# Mutating a nanobody against a BolA family transcriptional regulator

The target is a BolA family transcriptional regulator from Pseudomonadota.

Target sequence: MESNKIEQIIKDGITNCSVKVVDDGFGHYEAEVISDIFKDIGTLDRHKMVFATLGSLVGNEIHALSLKTYTEDEHSN

Starting nanobody, numbered sequentially rather than by an antibody scheme: EVQLVESGGGVVQPGGSLRLSCAASGSIGSDNLMAWYRQAPGKQRELVALILTDGRTQSADSVKGRFTISRVNAKDTVYLQMNSLRPEDTALYYCYMLEMDGDEAHQYWGQGTLVTVSS

Computed backbone of the complex, before any changes:
Amino acid sequence: MESNKIEQIIKDGITNCSVKVVDDGFGHYEAEVISDIFKDIGTLDRHKMVFATLGSLVGNEIHALSLKTYTEDEHSN
Amino acid sequence: EVQLVESGGGVVQPGGSLRLSCAASGSIGSDNLMAWYRQAPGKQRELVALILTDGRTQSADSVKGRFTISRVNAKDTVYLQMNSLRPEDTALYYCYMLEMDGDEAHQYWGQGTLVTVSS
């Protein structure tokens, strides 16, 4: 699956976010998601929110997904 | 083994309101995300709104200000209050639950409840 399509799916599901997705060509992806909606939300909950945007793609077309989630402040430091 | 059953769908005029309900049963963990998705004919299923166990929510831009998700954890039930409905909101609405087991995401889907917005 193209990384830019994964980026768009996450952007459609997370308000006011910046997303970058890279892959290794074998269904292993790393996604960086930046949004202030994550303020005061713990890492596990942030990851659940991102997984929810992808729905059934996780475990099917996306074999492994590593997540890095930040607020704007966390990312700029 | 979580089972999700939606209800509350129907036919409504533009500008109208509906409230969807989803009851979860089975082996439900104590920490989960619940959500509503929708799928219009010929389109991809899309996330509408989500809610965390602590009550925090997020909604898609297309429904912000019109739809409100809520939950009652003691009943394992999630709701979607849909106001100011538009014809483009016509879709099959699915209840969804996500539980994490370590790094593994366990996803559960309901069968859907149909919402039709039509004059």

All structures and mutation effects described here are computed predictions, not measurements.

## Step 1: p.Leu50Met and p.Leu52Pro

These CDR2 mutations are predicted to be severely damaging. Both original leucines rest against the target's Met49, and Leu52 also reaches its Ile41 and Asp45. The variant has no reliable pose. Proline may shrink this hydrophobic contact and constrain the backbone, though its effect cannot be separated from methionine's. The starting design remains the current lead.

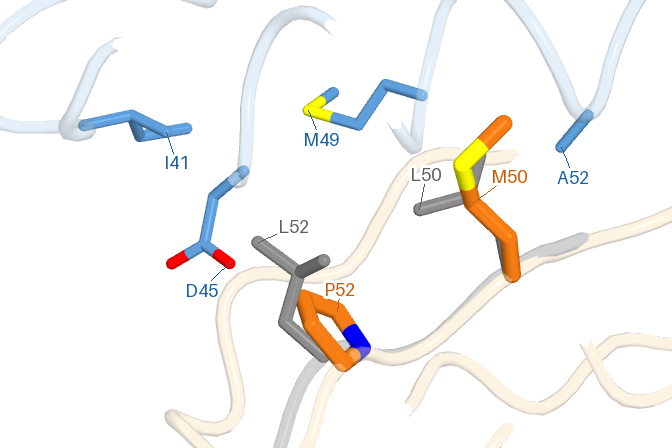
Nanobody p.Leu50Met and p.Leu52Pro overlaid on the earlier pose near Ile41, Asp45, Met49 and Ala52, with old side chains gray, new ones orange and target residues blue. Here and below, any dashes link polar atoms that lie close in one sampled model; the discussion ignores those that don't recur across predictions.

## Step 2: p.Asp101Thr and p.Gly102Glu

This CDR3 pair is predicted to improve binding and becomes the current lead. Neither position had a steady contact, and both now graze the target's Leu44. Nearby, the nanobody's Leu98 and Ala105 gain contact with target Phe51, and its Met100 with target His47. The benefit may come from a better-seated loop.

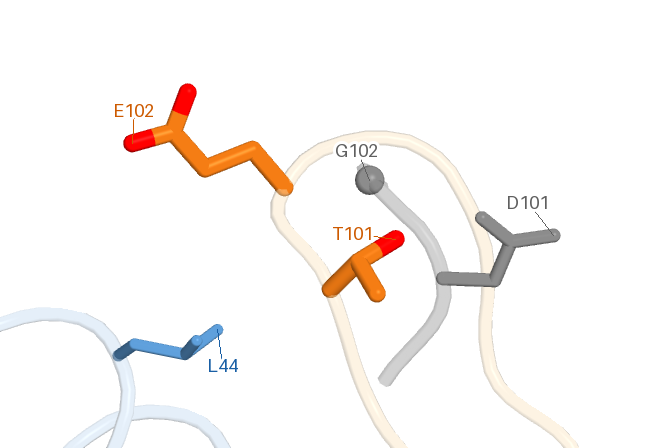
Nanobody p.Asp101Thr and p.Gly102Glu near target Leu44, with the old binder overlaid on the new pose.

## Step 3: p.Thr57Ser and p.Asp103Thr

Together these mutations are predicted to be helpful, and both are carried forward. Neither CDR2 position 57 nor CDR3 position 103 holds a steady contact before or after. The nanobody's Gln107 gains packing against target Gly55, but the contacts offer little further explanation.

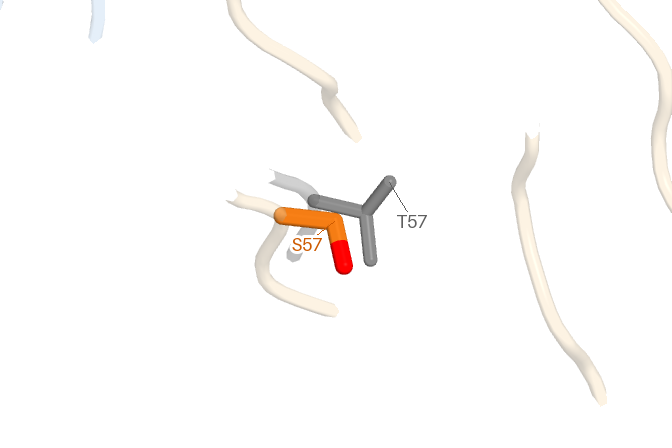
Nanobody p.Thr57Ser, with no target residue close enough to draw.

## Step 4: p.Leu33Ile, p.Leu52Phe, p.Arg56Lys and p.Met100Phe

The combination is predicted to impair binding sharply and is dropped. In the current lead, Leu33 of CDR1, Leu52 and Met100 cover a helical stretch of the target from Leu44 to Ala52, while Arg56 hydrogen-bonds to the backbone of target Lys39 and Asp40. No dependable pose remains. Preserving hydrophobicity and charge seems insufficient when shapes change.

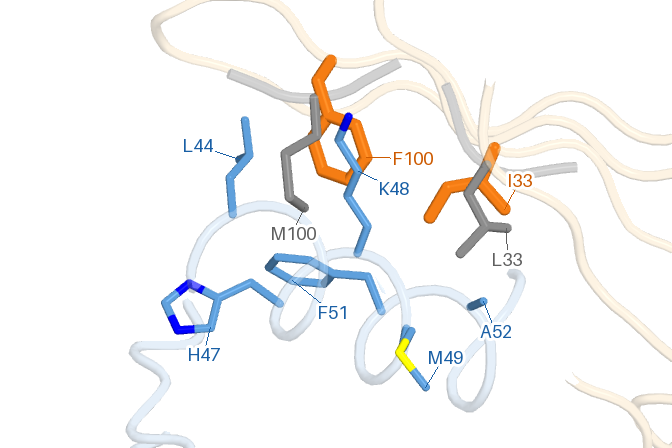
Nanobody p.Met100Phe and p.Leu33Ile with target Leu44, His47, Lys48, Met49, Phe51 and Ala52.

## Step 5: p.Leu33Val and p.Gln58Glu

Binding is predicted to diminish with this pair, so the current lead stays. Leu33 lies against target Lys48, Met49 and Ala52, whereas the shorter valine reaches only Lys48. In CDR2, Glu58 keeps glutamine's contacts with target Thr15 and Ile37 and adds a hydrogen bond to the Thr15 backbone. Lost packing at position 33 is a plausible cause, although the new charge could contribute.

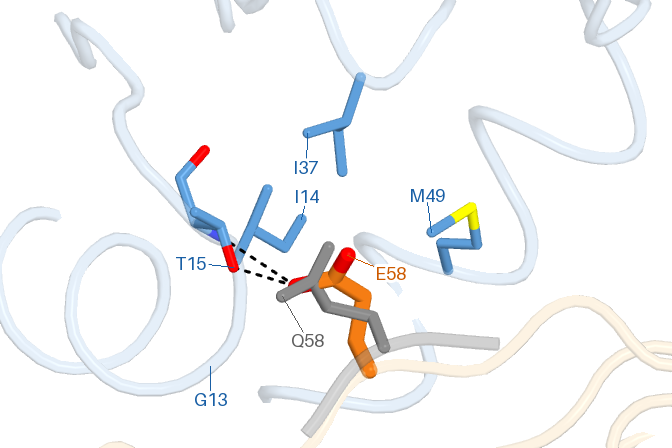
Nanobody p.Gln58Glu with target Gly13, Ile14, Thr15, Ile37 and Met49.

## Step 6: p.Leu33Tyr and p.Tyr96Phe

These substitutions are predicted to be very harmful and are discarded. Leu33 and CDR3's Tyr96 both contact target Ala52, and the variant cannot be placed with confidence. Tyrosine may be too bulky at position 33, but losing the hydroxyl at position 96 could also matter.

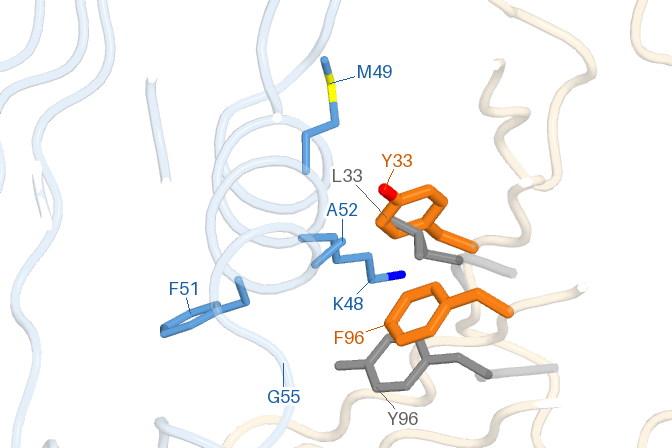
Nanobody p.Leu33Tyr and p.Tyr96Phe with target Lys48, Met49, Phe51, Ala52 and Gly55.

## Step 7: p.Arg56Tyr and p.Gln107Leu

This pair is predicted to diminish binding greatly, leaving the current lead unchanged. Tyr56 touches target Ile41 and Met49 but loses arginine's hydrogen bonds to the backbone of Lys39 and Asp40. Leu107 only brushes target Gly55, giving up glutamine's hydrogen bond there and its packing against Phe51. Hydrophobic surface appears to be a poor substitute for these polar anchors.

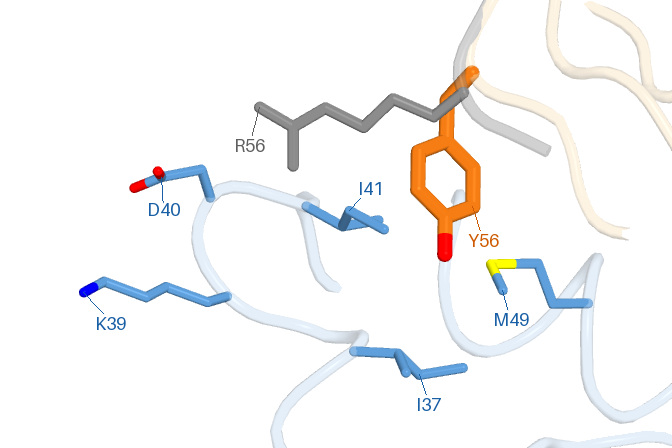
Nanobody p.Arg56Tyr with target Ile37, Lys39, Asp40, Ile41 and Met49.

## Step 8: p.Leu52Pro and p.Leu98Tyr

The two changes are predicted to be highly damaging and are not kept. Leu52 contacts target Asp45 and Met49, and Leu98 sits against target Lys48 and Phe51. As in step 1, a variant containing Pro52 lacks a credible pose. That makes proline a suspect without clearing the larger Tyr98.

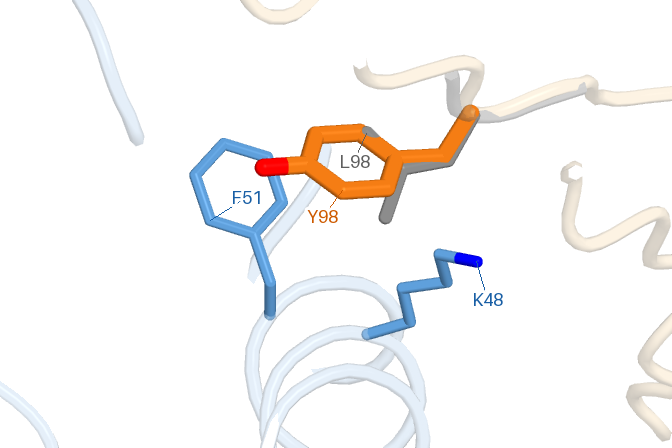
Nanobody p.Leu98Tyr overlaid on the earlier pose, with target Lys48 and Phe51.

## Step 9: p.Asp54Ser, p.Gln58Ala, p.Glu104Thr and p.His106Thr

This set is predicted to boost binding and becomes the current lead. Ser54 in CDR2 removes a negative charge near target Asp45, which plausibly relieves repulsion. Ala58 gives up the hydrogen bond to target Thr15 and only skims Ile37 and Met49, while CDR3 positions 104 and 106 stay without steady contacts.

Elsewhere, the nanobody's Leu52 gains target Lys48, and its Arg56 trades contact with target Asp40 for a hydrogen bond to the Ile37 backbone. Framework Asp61 also approaches the like-charged target Asp12. No single mutation can take the credit.

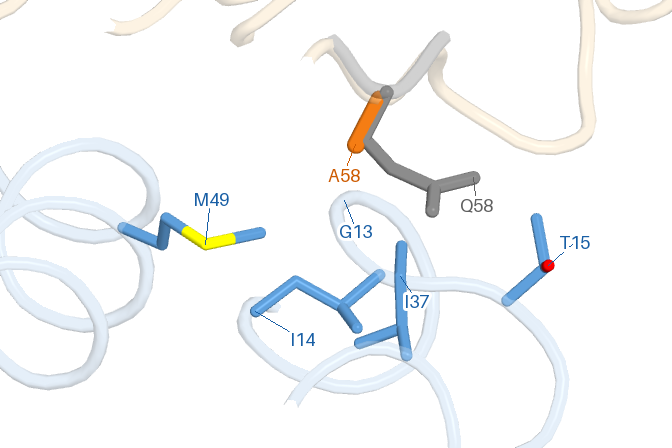
Nanobody p.Gln58Ala with target Gly13, Ile14, Thr15, Ile37 and Met49.

## Step 10: p.Leu33Tyr, p.Arg56Tyr, p.Met100Ala and p.Thr101Tyr

These mutations are predicted to impair binding severely, and none is retained. The pose becomes uncertain. Alanine is probably too short to replace Met100 against target Leu44, His47, Lys48 and Phe51. The tyrosines, meanwhile, alter Leu33's fit, remove Arg56's hydrogen-bonding guanidinium and enlarge a residue that only grazed Leu44.

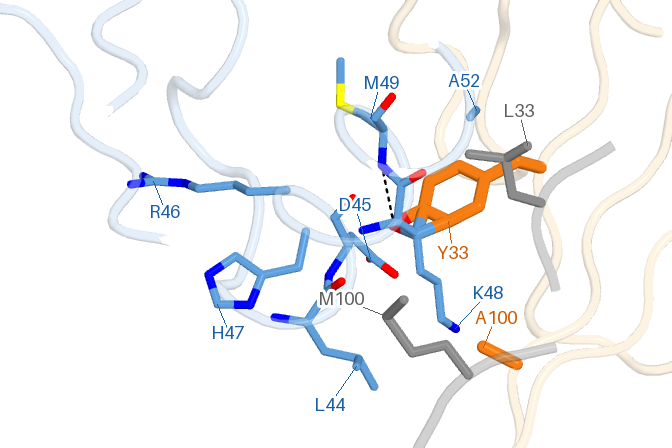
Nanobody p.Leu33Tyr and p.Met100Ala with target Leu44 through Met49 and Ala52.

## Step 11: p.Asp31Gly and p.Tyr96Thr

The pair is predicted to be strongly harmful and is set aside. Asp31 in CDR1 forms a salt bridge with target Lys48, despite lying near Asp45. Glycine removes that like-charge pairing but offers Lys48 only a backbone hydrogen bond. Thr96 loses the aromatic ring's contacts with target Ala52 and Gly55. Either loss could matter.

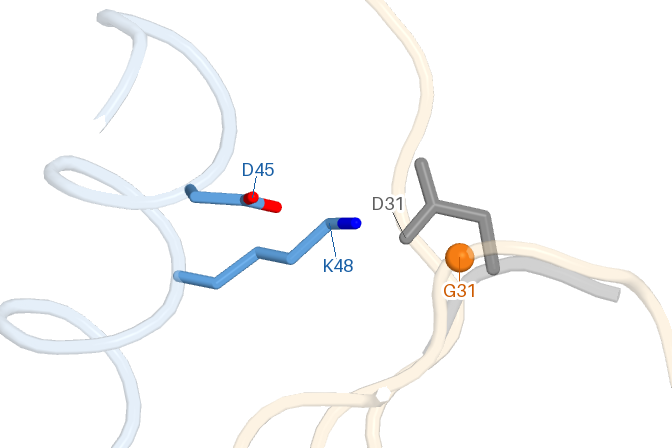
Nanobody p.Asp31Gly with target Asp45 and Lys48.

## Step 12: p.Asp31Asn and p.Met100Ile

These conservative changes are predicted to diminish binding greatly, so the current lead stands. Asn31 hydrogen-bonds to target Lys48 but cannot form a salt bridge. The branched Ile100 keeps target Leu44, Lys48 and Phe51 but misses His47. Taken with step 11, this suggests that Asp31's charge is worth its proximity to Asp45, though neither step isolates it.

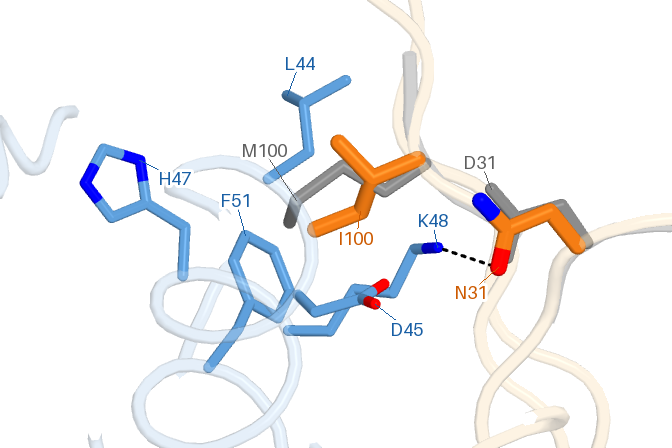
Nanobody p.Met100Ile and p.Asp31Asn with target Leu44, Asp45, His47, Lys48 and Phe51.

## Step 13: p.Ala58Asn and p.Thr103Asp

This combination is predicted to be tolerated, with no clear gain, and is not adopted. Asn58 adds a hydrogen bond to the backbone of target Gly13 and packs against Ile37, while position 103 still has no steady contact. An extra hydrogen bond need not pay off, perhaps because polar groups must shed water to form it.

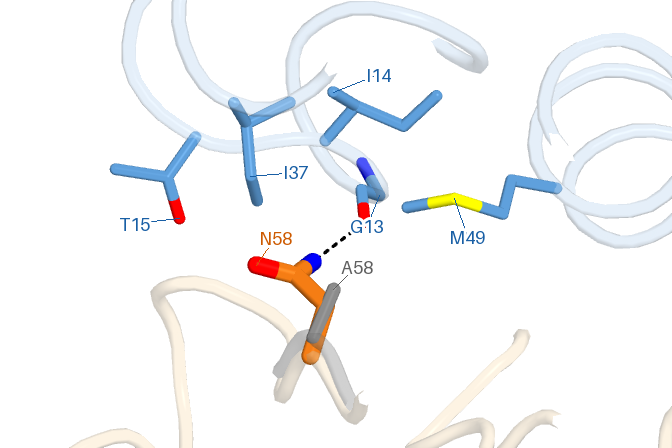
Nanobody p.Ala58Asn with target Gly13, Ile14, Thr15, Ile37 and Met49.

## Step 14: p.Leu33Asn and p.Leu52Phe

Together these are predicted to be severely damaging and are dropped. Both leucines flank target Lys48 and Met49, and no trustworthy pose emerges without them. A polar amide and a broad ring may each be a poor match for this largely nonpolar patch.

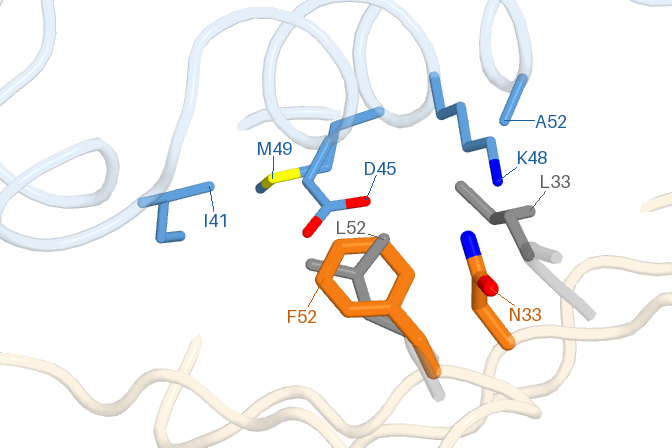
Nanobody p.Leu52Phe and p.Leu33Asn with target Ile41, Asp45, Lys48, Met49 and Ala52.

## Step 15: p.Leu52Phe and p.Ala105Thr

Binding is predicted to be greatly impaired, and the current lead is retained. Thr105 preserves alanine's contact with target Phe51, but Phe52 loses target Ile41. The nanobody's Leu33 also loses target Met49, and framework Tyr37 and Asp61 lose hydrogen bonds to the backbone of target Gly55 and Asp12, respectively. The ring may be shifting the whole interface.

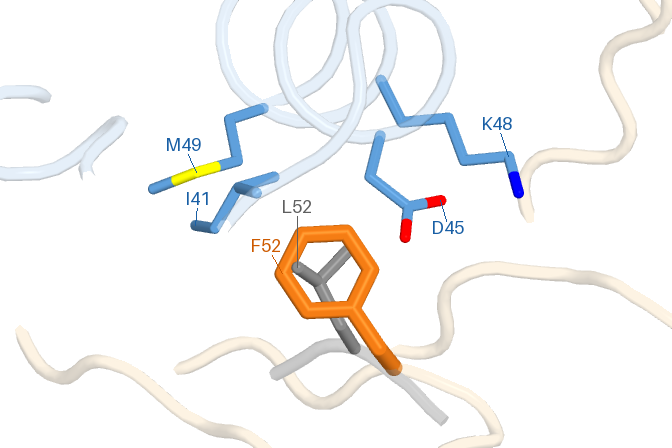
Nanobody p.Leu52Phe with target Ile41, Asp45, Lys48 and Met49.

## Step 16: p.Asn32Met, p.Ser57Thr, p.Ala58Met and p.Thr101Ile

This set is predicted to be very harmful and is discarded. Positions 32, 57 and 101 lose light contacts with target Lys48, Ile37 and Leu44, respectively. Met58 packs against target Ile14, Ile37 and Met49, yet the nanobody's Leu52 loses Lys48 and its Asp61 loses the backbone bond to Asp12. Added bulk may displace these contacts.

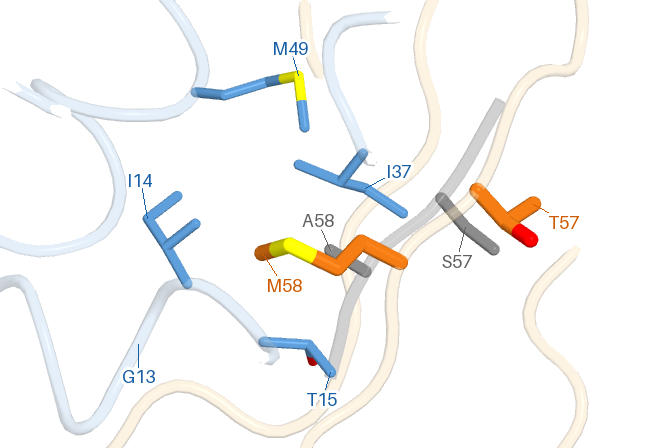
Nanobody p.Ala58Met and p.Ser57Thr with target Gly13, Ile14, Thr15, Ile37 and Met49.

## Step 17: p.Leu52Phe and p.Ala58Asn

The pair is predicted to diminish binding sharply and is not carried forward. Asn58 touches target Ile37, while Phe52 again loses target Ile41, with the same losses at nanobody Leu33, Tyr37 and Asp61 as in step 15. Because Asn58 was tolerated in step 13, phenylalanine is the likelier cause.

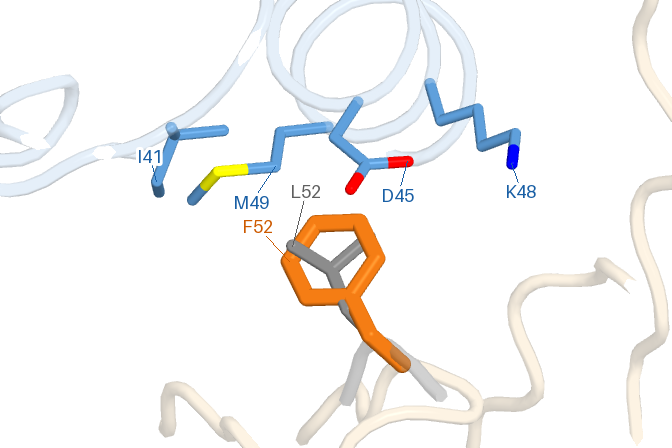
Nanobody p.Leu52Phe with target Ile41, Asp45, Lys48 and Met49.

## Step 18: p.Ile28Val, p.Gly29Glu, p.Glu99Val and p.Thr106Val

These mutations are predicted to be harmless but bring no clear advantage, so the current lead stays. None of these CDR1 and CDR3 positions contacts the target steadily before or after, which may explain their tolerance.

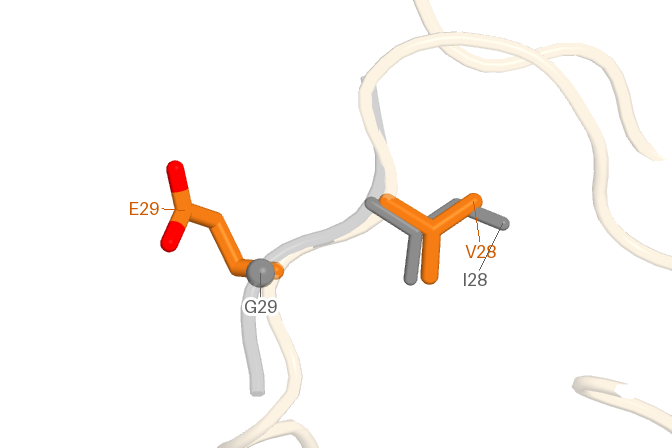
Nanobody p.Ile28Val and p.Gly29Glu, with no target residue close enough to draw.

## The final design and what the target favors

The best design comes from step 9 and carries p.Asp54Ser, p.Thr57Ser, p.Gln58Ala, p.Asp101Thr, p.Gly102Glu, p.Asp103Thr, p.Glu104Thr and p.His106Thr. It is predicted to bind far better than the starting nanobody, with a confidently modelled interface.

Final sequence: EVQLVESGGGVVQPGGSLRLSCAASGSIGSDNLMAWYRQAPGKQRELVALILTSGRSASADSVKGRFTISRVNAKDTVYLQMNSLRPEDTALYYCYMLEMTETTATQYWGQGTLVTVSS

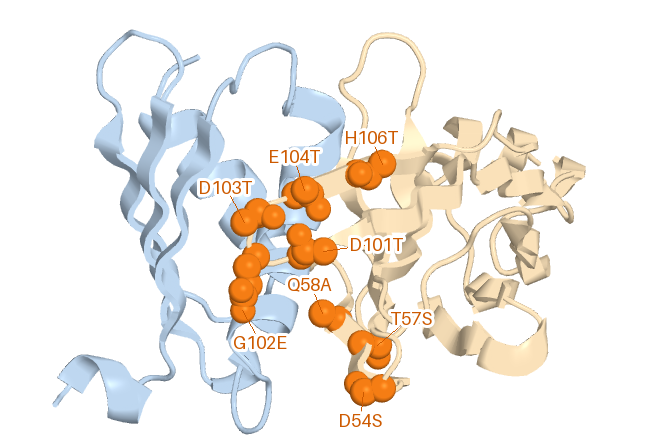
The final complex, with the target pale blue, the nanobody pale orange and side chains that differ from the start as orange spheres.

The predictions favor closely fitted aliphatic side chains over the target's Leu44 to Ala52 stretch: leucines at nanobody positions 33, 50, 52 and 98, and a flexible methionine at 100. Beside them, Tyr96 and framework Trp109 cover target Gly55.

Polar contacts appear to secure this core. Nanobody Asp31 pairs with target Lys48, while Arg56, Tyr37, Asp61 and Gln107 hydrogen-bond to the target's backbone, and Lys64 to its Thr15. Position 58 accommodates alanine or asparagine, and a neutral residue at 54 may suit the neighboring target Asp45.

Since mutations were always combined, individual preferences remain inferences. The predictions argue against proline or phenylalanine at 52, reshaping Leu33 or Met100, and removing the charges of Asp31 or Arg56. They favor preserving the core and tuning the loop positions around it.